Researcher: The target is the DNA-directed RNA polymerase sigma-70 factor from Emticicia.

Target sequence: MEVVEDCLKGKESAMKKFYEHFHGFALSVCLSYCENRDDALEIMNDGFLKVFKSLDKIENIERIKPWLRRIMINVAIDHFRKNIKNQTTQLPENIIETNFGDTSVYAQLSSEDIMKAVQSLPTNYRLVFNLYAIEGYSHKEIGEMLNMAESTSRANLSLANGLLREKLRKML

Starting binder sequence: SDDDYEKRYYFLEFGLALIAAKYFVILLDFPKEKREEVYEKIKDEIKEQLKELYEEYGFEFSEEDESYKKQIKKIKKVFD

A model of the two together, with the target as the first chain:
């Protein structure tokens, strides 16, 4: 609360305290959108620049975490859009076979293992998976956010899910 | 100490979301009409996995915790 008010007044020490307080939260939001930590740090730092320029627009300081999260996600989406020409749009020829046997074996996979699997996804699948499975947006909302049809978002999630199952299985 | 508490809770929430995503992936692969049945069979495993994260980050686990309930609600979206 007080640190946010001091940031609005332009106090450099308050901006440093704000960054240090929210750094871990912001990085955790960015990590699963990127292939590696260096890309996540770049996105996070770009996000903090937008946060500091926009702090006067927050209407309820008690909702700063959801607001900060949305800014980080939007920066990640903008990075995705900048790389649209380099993205593959081909569907995998051999979609992952459904071979769930004993689901209990997946209990040994940690949150870090899941994050690494998500980071390894092709960018377009990683983005839809993050927005749907991690953030909880609907396919309609994702379609609006990414400028794609709702049906395309559903298809990308299905493919992302299949790729993740294969990657998680190989970690066992 | 207040900063440390809040930082550890942020990392807890992130870990909870990732574990919930794991079970979301698992459940989504079943036919829609089977997902609730499968969830009921594995819900104690899901709870234990999430509880372990609370303990790892130094928090007491409660089924009434908002972060826990949020993740369970998110997993159950596979029923829709």
């Amino acid at each position: 609360m007080e640190v946010v008010e001091d940031c609005l007044k332009g106090k450099e020490s308050a901006m440093k305290k704000f960054y240090e307080h929210f750094h871990g939260f912001a990085l955790s939001v960015c990590l699963s959108y990127c292939e590696n930590r260096d890309d996540a740090l770049e996105i996070m730092n770009d996000g903090f620049l937008k946060v500091f320029k926009s702090l006067d627009k927050i209407e309820n300081i008690e909702r700063i975490k959801p607001w900060l999260r949305r800014i980080m996600i939007n920066v990640a989406i903008d990075h995705f859009r900048k790389n649209i020409k380099n993205q593959t749009t081909q569907l995998p020829e051999n979609i992952i076979e459904t071979n769930f046997g004993d689901t209990s074996v997946y209990a040994q996979l940690s949150s870090e293992d899941i994050m690494k699997a998500v980071q390894s996804l092709p960018t377009n699948y990683r983005l839809v998976f993050n927005l749907y499975a991690i953030e909880g947006y609907s396919h309609k909302e994702i379609g609006e956010m990414l400028n794609m049809a709702e049906s395309t978002s559903r298809a990308n999630l299905s493919l992302a899910n299949g790729l993740l199952r294969e990657k998680l299985r190989k970690m066992l | 100490s207040d900063d440390d508490y809040e930082k550890r809770y942020y990392f807890l929430e992130f870990g909870l979301a990732l574990i919930a995503a794991k079970y979301f992936v698992i459940l989504l692969d079943f036919p829609k009409e089977k997902r609730e049945e499968v969830y009921e069979k594995i819900k104690d495993e899901i709870k234990e996995q999430l509880k372990e994260l609370y303990e790892e980050y130094g928090f007491e686990f409660s089924e009434e915790d908002e972060s826990y309930k949020k993740q369970i609600k998110k997993i159950k979206k596979v029923f829709d």

Modeller: All structures and outcomes discussed here are computed predictions, plausible but untested by experiment.

Researcher: Does the binder change D29R give the target a stronger partner than the starting design?

Modeller: No, a weaker one is predicted. In the binder's first helix, D29 forms a salt bridge with target R165, hydrogen-bonds to target T98 and rests against target F100. The arginine variant cannot be placed reliably, perhaps because it brings two positive charges together.

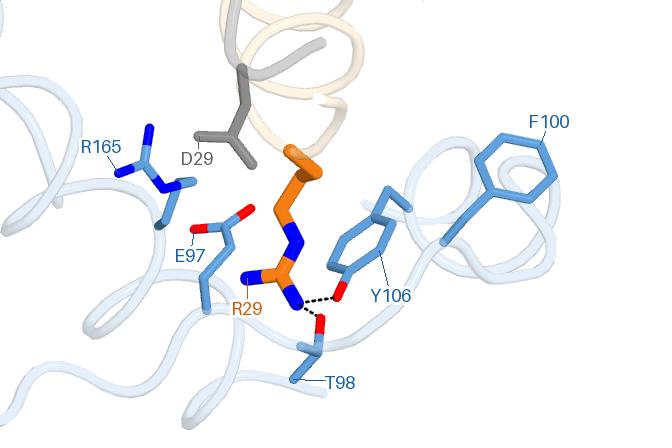
D29R near target T98, F100 and R165, with the old side chain gray, the new one orange and target residues blue. In every panel, a dashed line is a polar contact in that particular model; the text counts only contacts that most of the models share.

Researcher: In which direction does V25Q push binding?

Modeller: Downward, in the prediction. Binder V25 nestles against target F129, N161 and L164. With glutamine, the binding arrangement is uncertain; a longer, polar side chain probably suits this largely hydrophobic patch poorly.

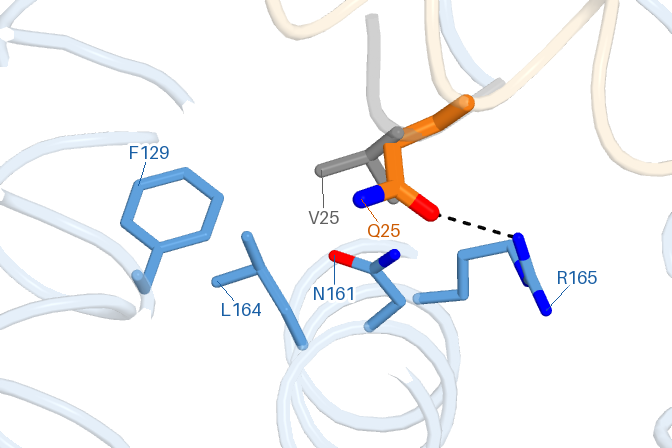
V25Q with target F129, N161, L164 and R165.

Researcher: Does D29T favour or disfavour binding?

Modeller: It is predicted to disfavour it, and no dependable complex emerges. Threonine is neutral, so simply losing the salt bridge to target R165 may be costly even without charge repulsion.

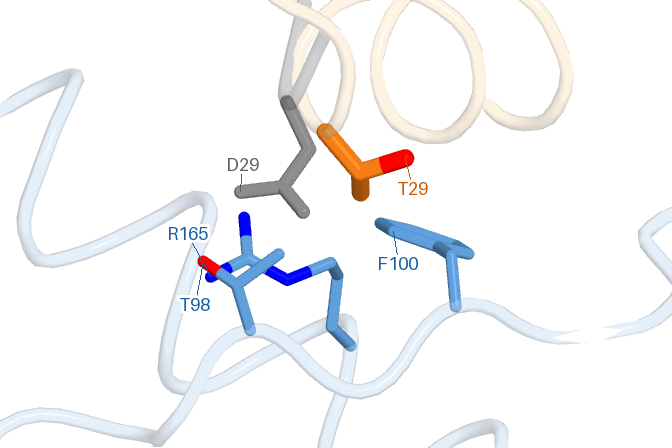
D29T laid onto the earlier design's pose, beside target T98, F100 and R165.

Researcher: Would you keep the E45Q variant or drop it?

Modeller: Either way; predicted binding hardly shifts. E45, in the binder's second helix, only grazes the target. Glutamine hydrogen-bonds to the backbone of target T103 and meets target S104 and A107, while contacts elsewhere both form and disappear, possibly cancelling out. The working design retains E45.

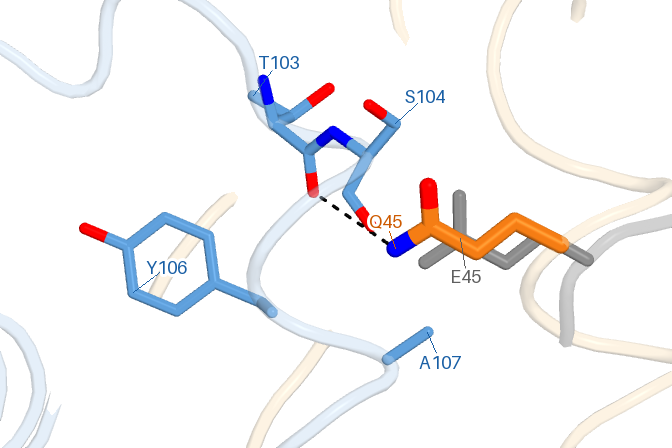
E45Q with target T103, S104, Y106 and A107.

Researcher: Does I26S make a stronger partner for the target?

Modeller: No, the model expects a weaker one. Binder I26 lies against the target's aromatic F100 and Y106. The serine variant has no trustworthy placement, and its small, polar side chain presumably cannot supply that hydrophobic packing.

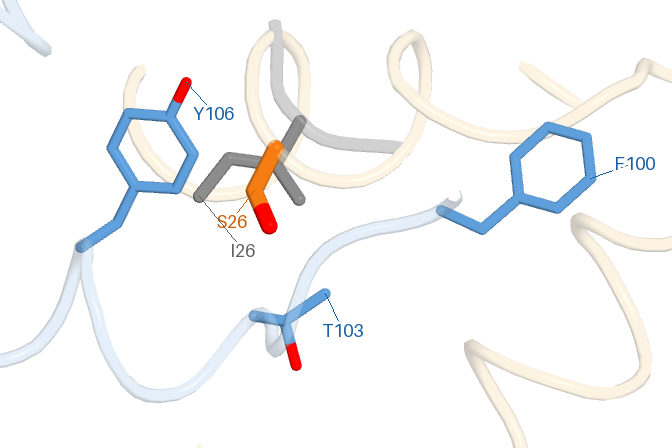
I26S beside target F100, T103 and Y106.

Researcher: Which way does Q49K move binding?

Modeller: Downward, as modelled. Q49, in the binder's second helix, sits against target A107. Lysine adds length and charge, which may fit poorly there, but its position is too uncertain to tell.

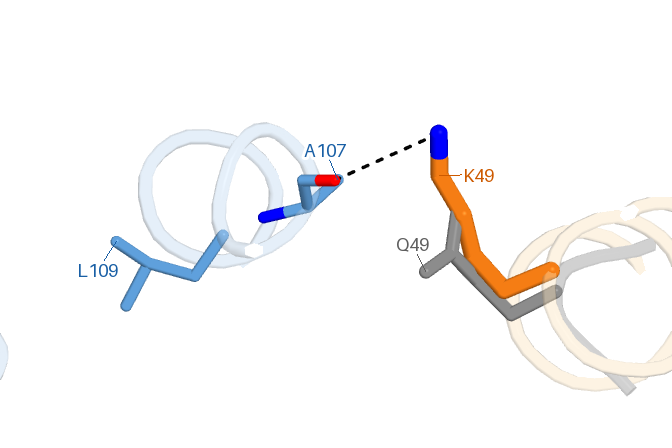
Q49K with target A107 and L109.

Researcher: Comment on whether Q49M favours or disfavours binding.

Modeller: It disfavours predicted binding, again without a reliable bound structure. A hydrophobic side chain might seem suited to target A107, so that contact alone doesn't explain the preference for glutamine.

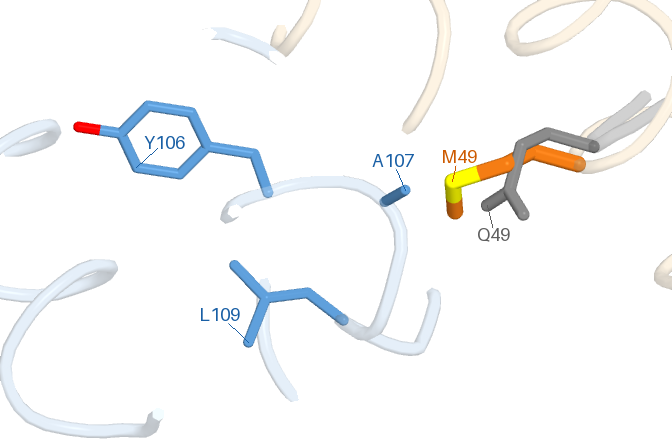
Q49M with target Y106, A107 and L109.

Researcher: Should F24A be kept or dropped?

Modeller: Drop it; binding is expected to suffer. The ring of binder F24 leans on target Y132 and A133. The alanine variant's placement is unresolved, but a methyl group probably cannot cover the same surface.

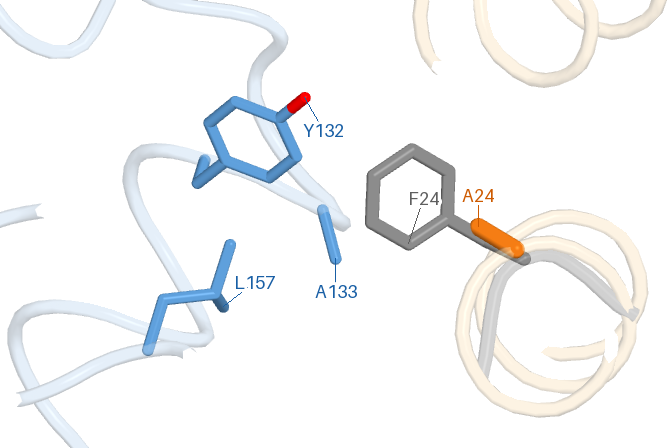
F24A beside target Y132, A133 and L157.

Researcher: Does L28W give the target a stronger partner?

Modeller: Yes, a far stronger one is predicted. Near the end of the binder's first helix, L28 contacts target L157 and N161. Tryptophan keeps both and adds target S158, while binder F24 also reaches target L157. The broad indole likely covers this target helix more fully, outweighing some lost packing at binder E6 and Y10. L28W enters the working design.

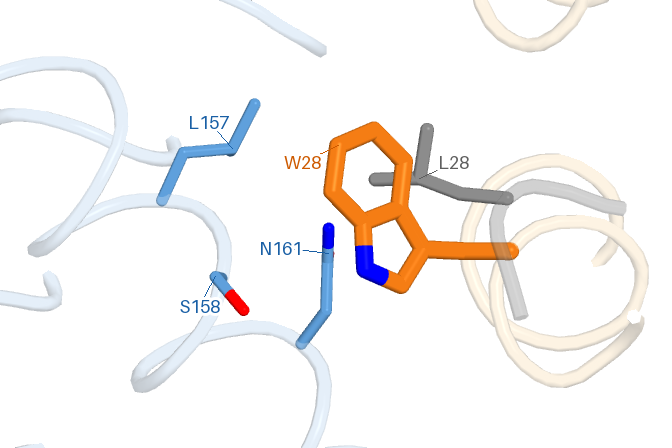
L28W with target L157, S158 and N161.

Researcher: In which direction does K77R take binding from there?

Modeller: Upward, by prediction. In the working design's third helix, K77 touches target Y132 and hydrogen-bonds to the backbone of target G136 and Y137. Arginine preserves these contacts, adding a hydrogen bond to the backbone of target Y132 and packing against target G136. Its flat guanidinium group offers several donors, which plausibly suits the carbonyls where this target helix gives way to a loop. K77R is carried forward.

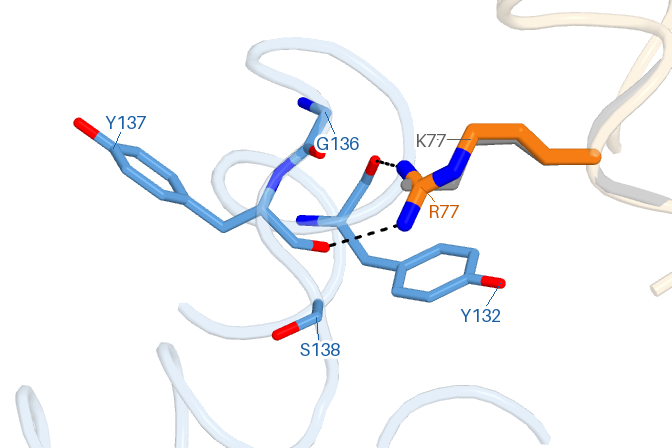
K77R with target Y132, G136, Y137 and S138.

Researcher: Is D29Q favourable or unfavourable for binding?

Modeller: Strongly unfavourable, in the model. Binder D29 now has its salt bridge to target R165, plus packing and a backbone hydrogen bond with target F100. Glutamine still touches R165 but loses the charge pairing and leaves F100, bonding instead to the backbone of target N161. Together with D29R and D29T, this suggests that the negative charge matters.

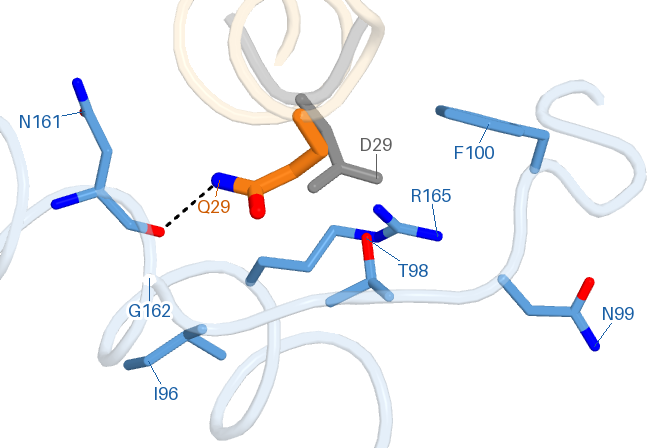
D29Q among target residues including F100, N161 and R165.

Researcher: Would you keep or drop I26V?

Modeller: Either would do; computed binding is about the same. Valine retains contact with target T103 and Y106 but no longer reaches target F100. Given the serine result, hydrophobic character seems more important than full reach. The working design keeps I26.

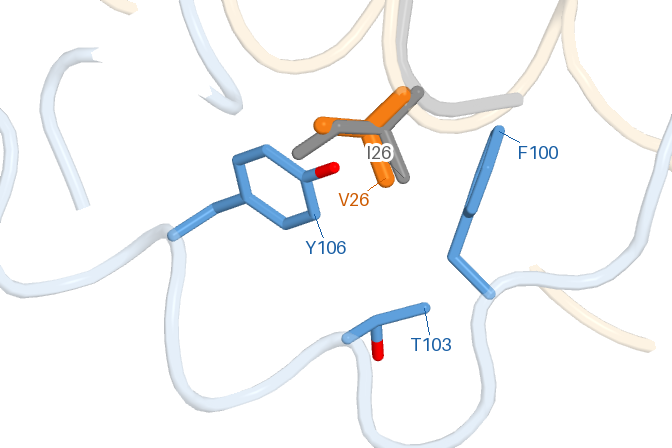
I26V beside target F100, T103 and Y106.

Researcher: Is the L18I variant a stronger partner than the working design?

Modeller: No, it is predicted to be weaker. Both side chains contact target S111, I114 and M115, but binder I26 and D29 lose their packing against target F100. Branching closer to the backbone may alter how the helix sits, though the local contacts don't explain the decline.

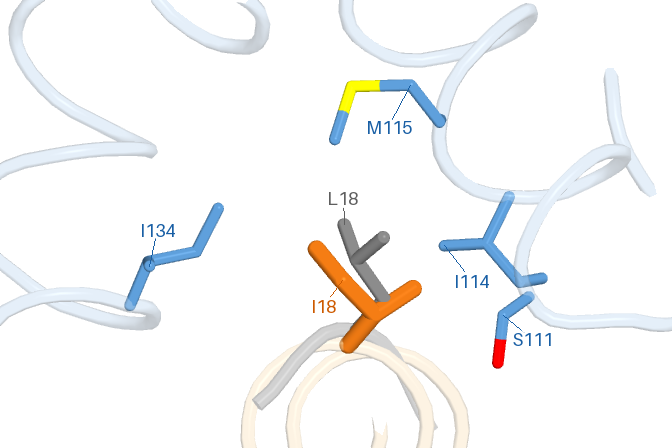
L18I with target S111, I114, M115 and I134.

Researcher: Where does Y10S push binding?

Modeller: Upward, according to the model. Binder Y10 touches target F25 and K65, whereas serine touches only F25. Meanwhile, binder D3 gains packing against target H21, and binder F11 against target G24 and L27. Removing the bulky ring may let this end of the helix settle closer. Y10S joins the working design.

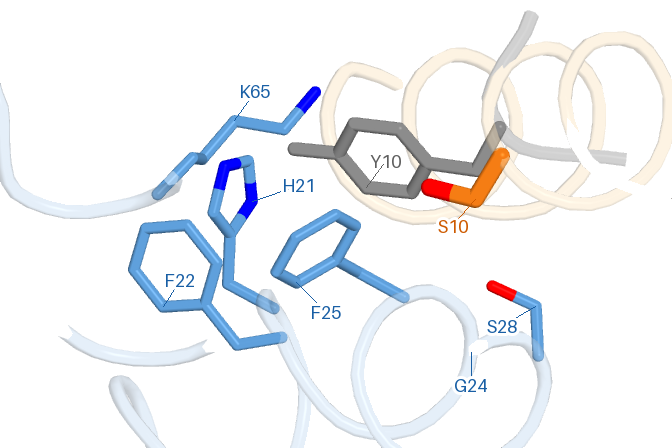
Y10S near target H21, G24, F25 and K65.

Researcher: Does L18Y favour binding or disfavour it?

Modeller: It is expected to disfavour it. Tyrosine keeps leucine's partners, adds target S32 and I134, and hydrogen-bonds to S32. However, binder D3 and F11 lose the packing they just gained. As with isoleucine, a different shape here may disturb the fit farther along the helix.

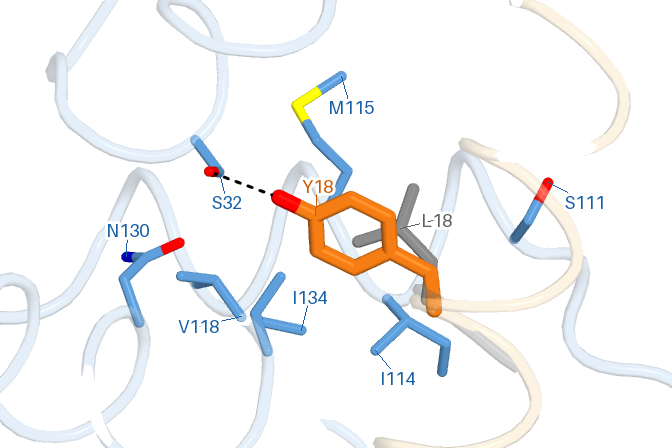
L18Y with target S32, S111, I114, M115 and I134.

Researcher: Would you keep the A21V variant or drop it?

Modeller: Drop it; predicted binding suffers greatly. Binder A21 rests on target F129. Valine also reaches target I114 and I134, yet the same packing by binder D3 and F11 disappears. The extra bulk probably props the helix away from the target.

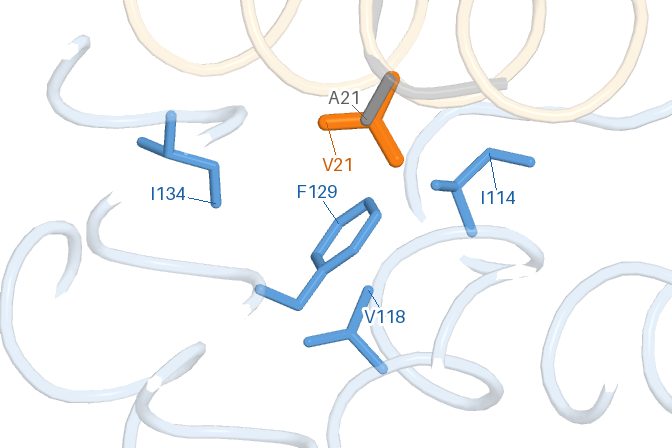
A21V with target I114, V118, F129 and I134.

Researcher: Which design comes out best overall?

Modeller: The one carrying Y10S+L28W+K77R, predicted to bind far better than the start, with a confidently modelled interface.

Its sequence: SDDDYEKRYSFLEFGLALIAAKYFVILWDFPKEKREEVYEKIKDEIKEQLKELYEEYGFEFSEEDESYKKQIKKIKRVFD

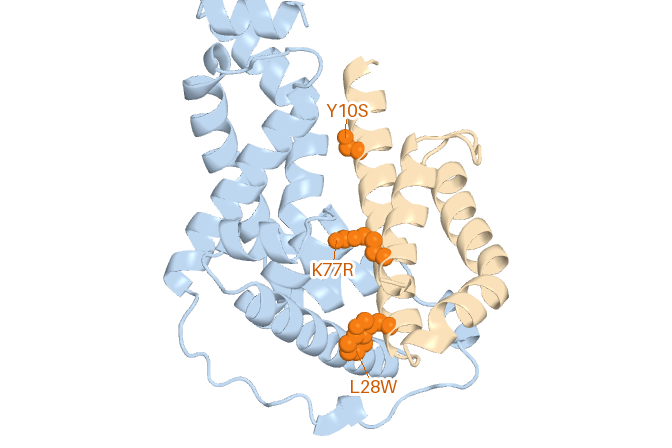
The whole final complex, with the target pale blue, the binder pale orange and the Y10S+L28W+K77R side chains as orange spheres.

Researcher: What does this target want from a binder?

Modeller: The predictions favour an interface carried mainly by the binder's first helix. Its hydrophobic face has leucine at 18 against target I114 and M115, a small alanine at 21 and valine at 25 against target F129, and isoleucine or valine at 26 against target Y106. Large rings suit binder position 24, beside target Y132, and especially 28, where tryptophan covers target S158 and N161. At binder position 10, a small serine is preferred to tyrosine.

Around that face, they favour aspartate at 29 to pair with target R165, glutamine at 49 beside target A107, and arginine at 77 to bond to the backbone of target Y132 and Y137.

They argue against removing the binder's negative charge at 29 or ring at 24, making 25 or 26 polar, reshaping 18 or enlarging 21. Extra contacts at one position can come at the expense of the fit along the whole helix.